# Side-chain replacements in a minibinder against a YlbF family regulator

The target was a YlbF family regulator from Eubacteriales, possibly a single domain of the protein. Its binding site was a surface built from several helices, with nonpolar patches bordered by charged and polar side chains.

Target sequence: MDIIEKARELGKLLANSPEMQQYNTTEAAMKSDDKSATLMSEYKQLQIEMVKLTKGGAETQAIEETKEKLLAKQLEINSYSVTFDYLTAKANLEALMKKVNDILIYSITGESECSDDKCKSCGGGCRG

The 64-residue minibinder laid two helices across this site.

Starting binder sequence: PSKAERVEMHKEKWAEFARMGRLLVGFFKIAGESPGQVQQFADFFDDLILDNQTQIAILLFEMD

Predicted starting complex, target first:
Amino acid sequence: MDIIEKARELGKLLANSPEMQQYNTTEAAMKSDDKSATLMSEYKQLQIEMVKLTKGGAETQAIEETKEKLLAKQLEINSYSVTFDYLTAKANLEALMKKVNDILIYSITGESECSDDKCKSCGGGCRG
Amino acid sequence: PSKAERVEMHKEKWAEFARMGRLLVGFFKIAGESPGQVQQFADFFDDLILDNQTQIAILLFEMD
């Protein structure tokens, strides 16, 4: 069994997955629609600003104002079909990627994210 | 869960997405996907990282 051949097969399966196809389709639609491109750009700018404010120790009022703008923008994004479809496809692709990553980690290490081997209450002496 | 526990959960997700990006984008390159499609996939993980950085920032504000 050729590990490199199987890795190539996995890559092709991921690239051709329904989740990847829907993400690519909805991203293209989002970028070509002026309203959705503006909404997503504004949301990203608010995300960046929020991260900067909290890391820079900004005043609580400034942080709260940015948080309220983020929440309001999320509502606009979720109520517009083009941006909603994009975010839905993105979340579905994230879920697929997480599943694949977790399977690979379990296969390599023998550890499961939900196994008793990860639990610190497993007699206190469990070591990987 | 406590604020500190929720912050740590998002830091773990941030690190996980960075590692997933390095690994899974590699599978795209091995599969022979176009450079543009490989870049779109790398950008997907960058967006997930930003989403988690944003959640950490929000949670730090909720301390009170």

Every structure and outcome here came from computer prediction, and none was measured in an assay. Each step was made on the best design so far and compared with it, and replacements were carried forward only where stated.

## Central and outer contacts of both helices

Step 1 made L48Y in binder helix 2, where leucine had rested against target K90 and E94. Predicted affinity fell sharply. Tyrosine kept only the E94 contact, and binder K13 and F17 both lost hold of that glutamate. The larger ring probably fitted poorly and disturbed its neighbours.

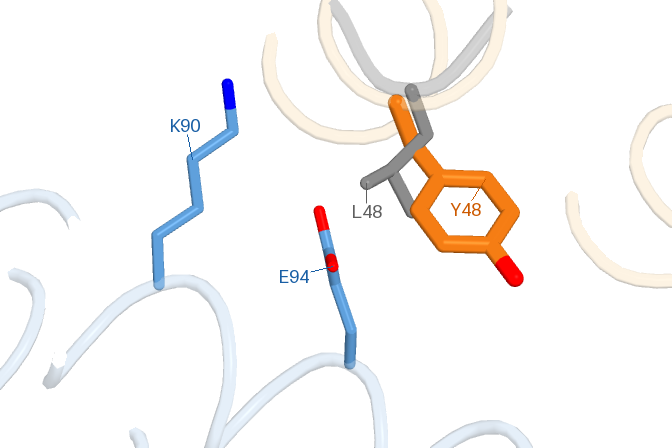
L48Y beside target K90 and E94, with the old side chain in gray, the new one in orange and target residues in blue. Each close-up shows one of several predicted models, with close polar atoms joined by dashes; the description keeps to bonds found in a majority of the models.

Step 2 combined M20Q and D47S. Binder M20, in helix 1, had lain against target M97, K98 and N101, while D47 in helix 2 had only grazed the target. The prediction hardly moved. Glutamine retained the N101 contact and serine formed a hydrogen bond to target K90, which may have offset the lost packing.

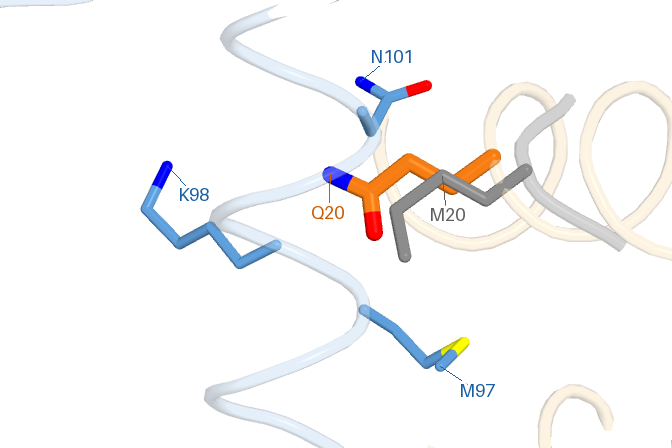
M20Q with target M97, K98 and N101.

Step 3 paired I30L in helix 1 with F61Y in helix 2. The isoleucine had touched target A7 and R8, and the phenylalanine target I63. The variant came out about level. Leucine kept a backbone hydrogen bond to R8 but lost the packing, and tyrosine still met I63. A level result can conceal opposing effects of two replacements.

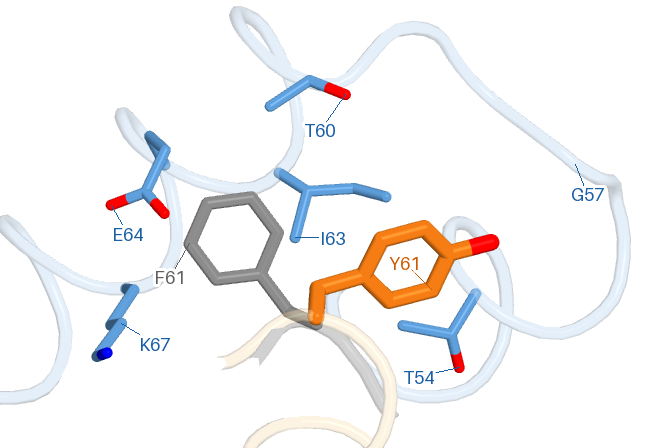
F61Y among target T54, T60, I63, E64 and K67.

Step 4 introduced A31E in helix 1, where alanine had sat against target G11 and K12. The calculation disfavored it. Glutamate formed a salt bridge with target R8, but binder F27 and F28 lost some packing. Glycine lets a neighbouring helix approach closely, so this spot probably suited a small side chain.

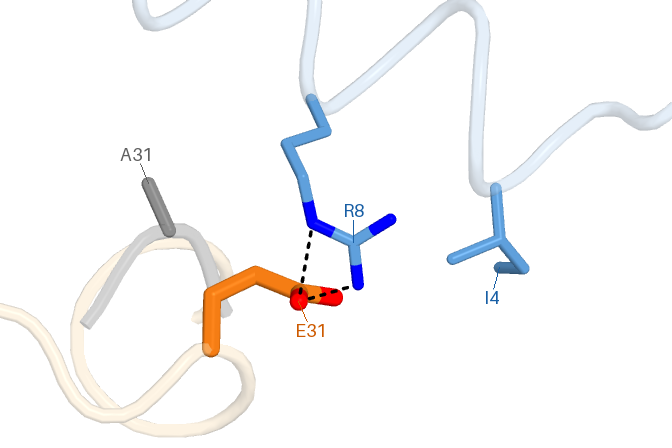
A31E near target I4 and R8, with the old binder laid onto the new pose.

Step 5 made Q53H and E62M in helix 2, at residues that had only brushed target V51 and K67, respectively. This variant came out far behind in the prediction. Neither new side chain made firm contact, and distant binder F28 separated from target A15 and M20. The local contacts did not explain so large a loss.

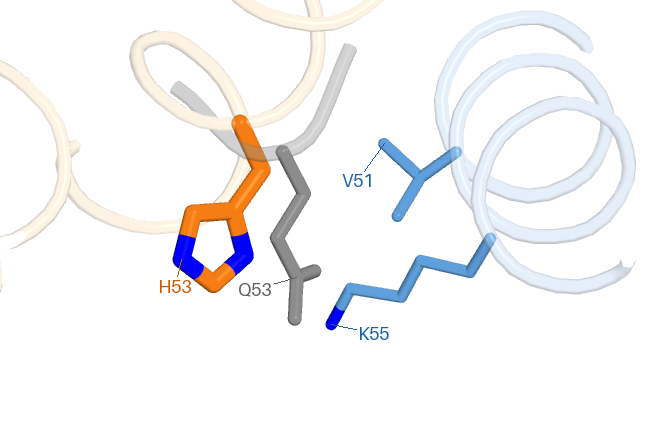
Q53H with target V51 and K55.

Step 6 tested M9E at a helix 1 position with no lasting target contact. Predicted affinity was essentially unchanged. Glutamate also stayed clear of the target. The salt bridge from binder K13 to target E94 disappeared, suggesting that it was dispensable.

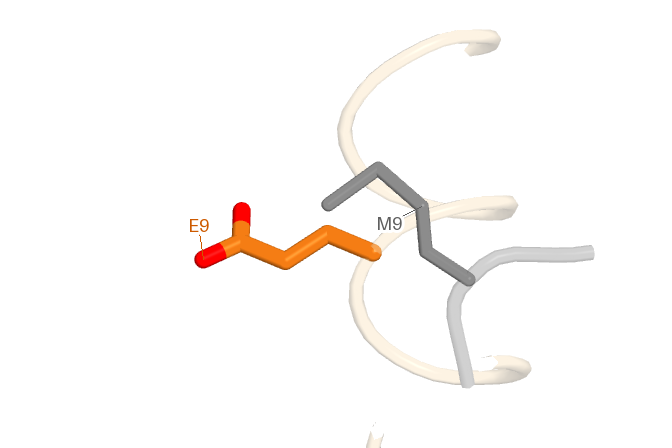
M9E, with no target residue close enough to be drawn.

## The nonpolar face of helix 2

Step 7 joined F44D with L50F. Binder F44 had nestled among target Y23, K90, L93 and E94, and binder L50 against target K44, Q47 and I48. The calculation strongly disfavored the pair. No reliable bound arrangement emerged, so new contacts could not be read. Exchanging a well-packed ring for a short acid near target E94 was a plausible cause, though it was not tested alone.

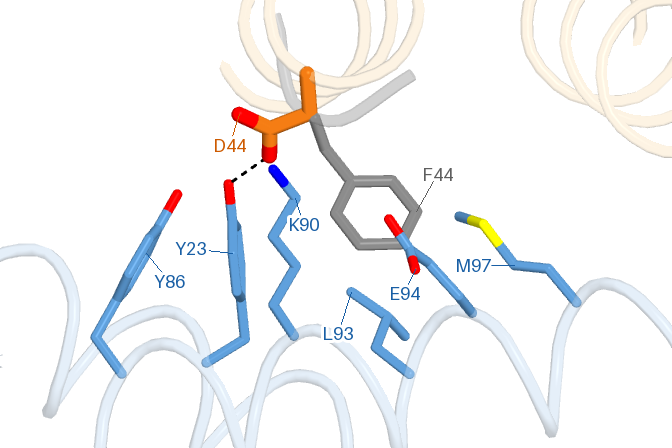
F44D with target Y23, Y86, K90, L93, E94 and M97.

Step 8 added a hydroxyl to two rings with F44Y and F45Y. The first had occupied that same patch around target L93, and the second had touched target M97. Predicted affinity fell. Binder Y44 kept most of its packing and hydrogen-bonded to the backbone of target E94, whereas Y45 lost steady contact. Polar hydroxyls may have suited this surface poorly, but the cost could not be assigned to either ring.

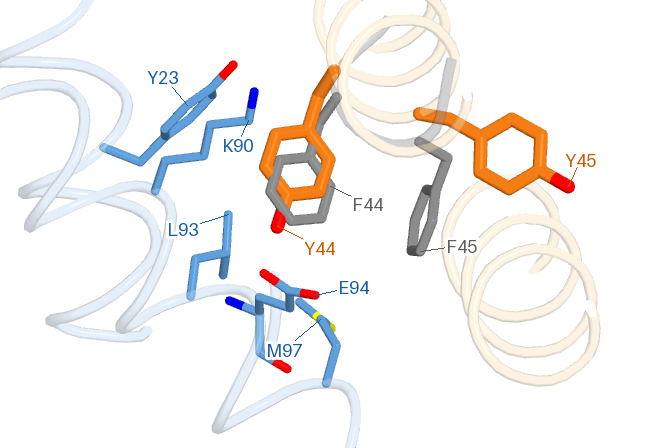
F44Y and F45Y with target Y23, K90, L93, E94 and M97.

Step 9 applied F61Y alone to the ring that lay on target I63. It came out behind in the prediction. Tyrosine still touched I63, so its contacts offered no clear reason. The comparison with step 3 hinted that I30L had compensated there.

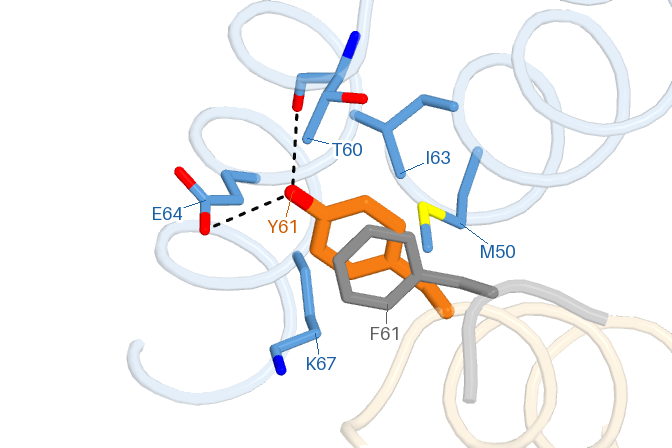
F61Y with target M50, T60, I63, E64 and K67.

Step 10 isolated L50F, replacing the leucine beside target K44, Q47 and I48. Predicted affinity dropped. Phenylalanine kept those partners and reached target V51, but binder T54 lost its hydrogen bond to target Q47. The extra bulk may have displaced a useful polar contact.

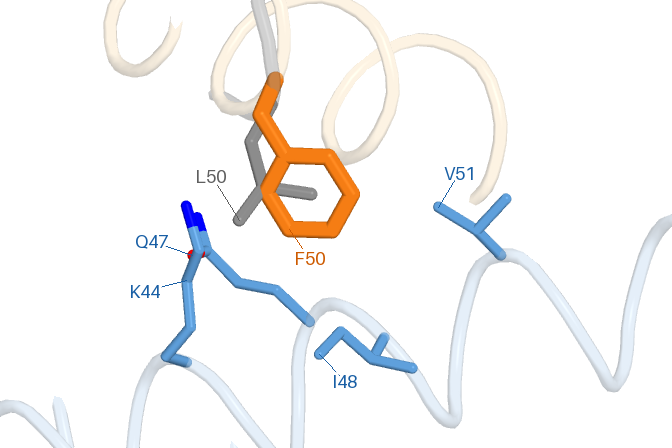
L50F with target K44, Q47, I48 and V51.

## Around target M97 and beyond

Step 11 combined M20F and L50E. The binder's methionine had contacted target M97, K98 and N101, and its leucine target K44, Q47 and I48. Predicted affinity fell steeply. The new ring lay against target N101 and L104, and the glutamate paired with K44, while binder E16 lost its salt bridge to K98. The new charge pair apparently could not repay the lost contacts, although either replacement could have dominated.

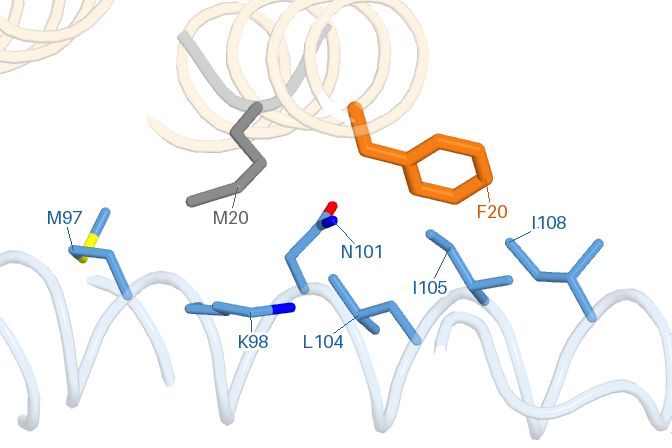
M20F with target M97, K98, N101, L104, I105 and I108.

Step 12 made M20E alone, again removing the methionine from target M97, K98 and N101. The variant was disfavored by the calculation. Glutamate touched target N101 and I105, and binder E16 again parted from K98. Since neutral glutamine had been tolerated alongside D47S, the negative charge, perhaps too near target D102, was a likelier problem than lost packing alone.

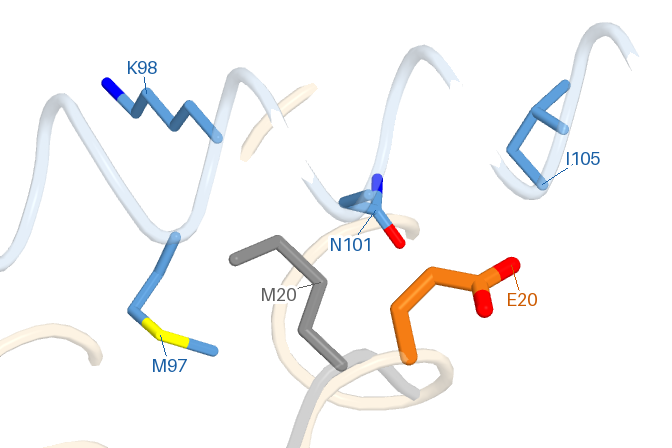
M20E with target M97, K98, N101 and I105.

Step 13 brought L24F and F27I into helix 1. The leucine had touched only target M97, and the phenylalanine target A7, L10 and L104. Predicted affinity rose, and both replacements were carried forward. Binder F24 spanned target L14, M97, V100 and N101, while I27 made only glancing contacts. The ring probably filled a largely nonpolar space between target helices better than leucine had, though neither replacement was tested separately.

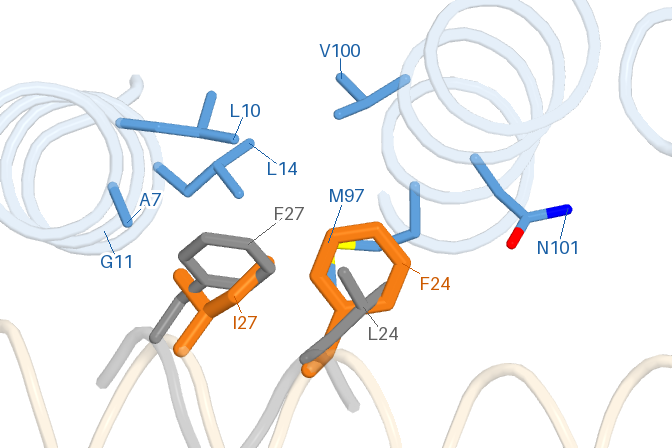
L24F and F27I with target A7, L10, L14, M97, V100 and N101.

Step 14 made F17L in helix 1 and F41L in helix 2, whose rings had rested on target E94 and target M20, respectively. The pair came out ahead in the prediction and joined the best design so far. Both leucines barely reached the target. Elsewhere, binder I27 settled on target L10, binder A31 gained a backbone hydrogen bond to target K12, and binder K13 regained its salt bridge. Smaller side chains may have let the helices seat more comfortably.

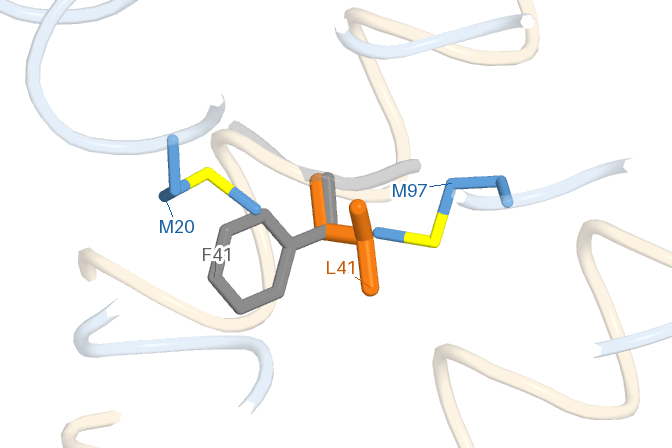
F41L with target M20 and M97.

## The helix ends and the central patch

Step 15 changed the binder's last residue with D64Q, where aspartate had made no stable target contact. The calculation favored it, and it was kept. Glutamine made no stable contact either, but binder E62 formed a salt bridge with target K67, and binder I58 reached target M50. Removing a nearby negative charge may have helped the end of helix 2 settle.

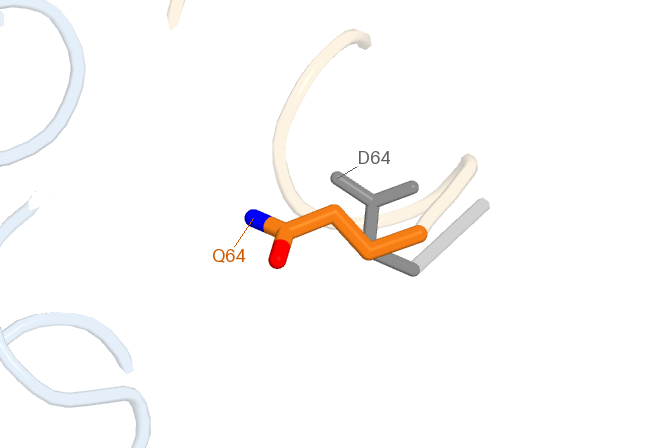
D64Q, with no target residue near enough to be drawn.

Step 16 paired I27D with F44V. The isoleucine had touched target L10, and the phenylalanine target Y23, K90, L93 and E94. The variant finished far behind in the prediction. Aspartate found no steady partner, and valine no longer reached L93 or E94. Both replacements removed nonpolar contact, which probably accounted for the loss.

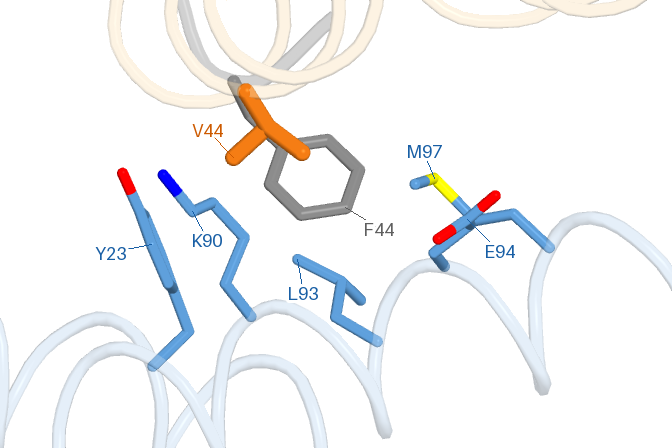
F44V with target Y23, K90, L93, E94 and M97.

Step 17 combined I30L with E33L in the binder's connecting loop. The old residues had lain against target R8 and A15, respectively. Predicted affinity held about steady, and the pair was not kept. Binder L30 added contacts with target I4 and A7, and L33 stayed on A15. Extra nonpolar contact at this edge seemed to bring little.

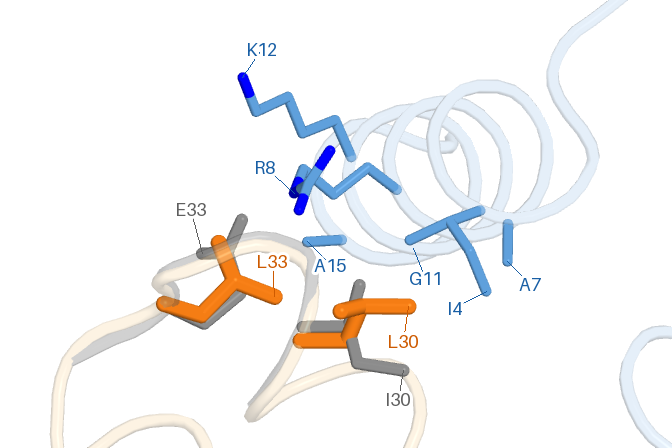
I30L and E33L with target I4, A7, R8, G11, K12 and A15.

## The interface as a whole

The highest-ranked variant carried F17L, L24F, F27I, F41L and D64Q, and its predicted affinity was far above that of the starting design. Its interface was modelled with confidence.

Final binder sequence: PSKAERVEMHKEKWAELARMGRLFVGIFKIAGESPGQVQQLADFFDDLILDNQTQIAILLFEMQ

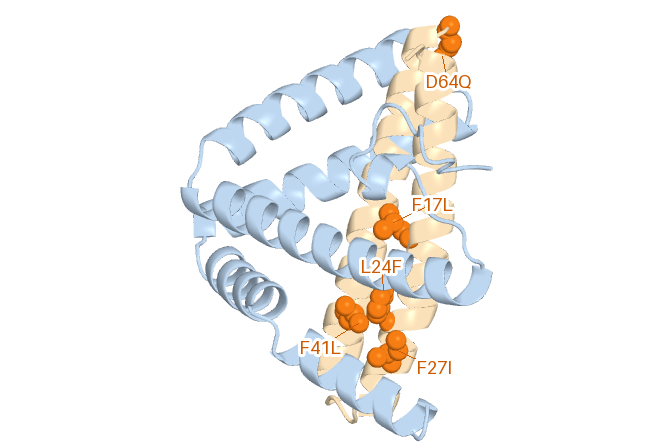
The whole final complex, with the target in pale blue, the binder in pale orange and side chains that differ from the start as orange spheres.

On binder helix 1, the predictions favored an aromatic F24 reaching target L14, M97 and V100, together with an aliphatic I27. They also favored a small residue at 31 and an uncharged one at 20. On helix 2, they preferred phenylalanine at 44, 45 and 61 and leucine at 48 and 50, although the evidence for 44 and 45 came only from paired replacements. Leucines at 17 and 41 were favored as a pair, as was neutral glutamine at 64.

Binder F28 supplied further packing, and binder D51, T54 and E62 made polar contacts with target K90, Q47 and K67, but none of these positions was varied alone. The predictions argued against acids at binder positions 20 and 31, larger rings at 48 and 50, and variants that gave up nonpolar packing at 27 and 44. Overall, they favored side chains sized to their nonpolar patches, and an added salt bridge was no guarantee of higher predicted affinity.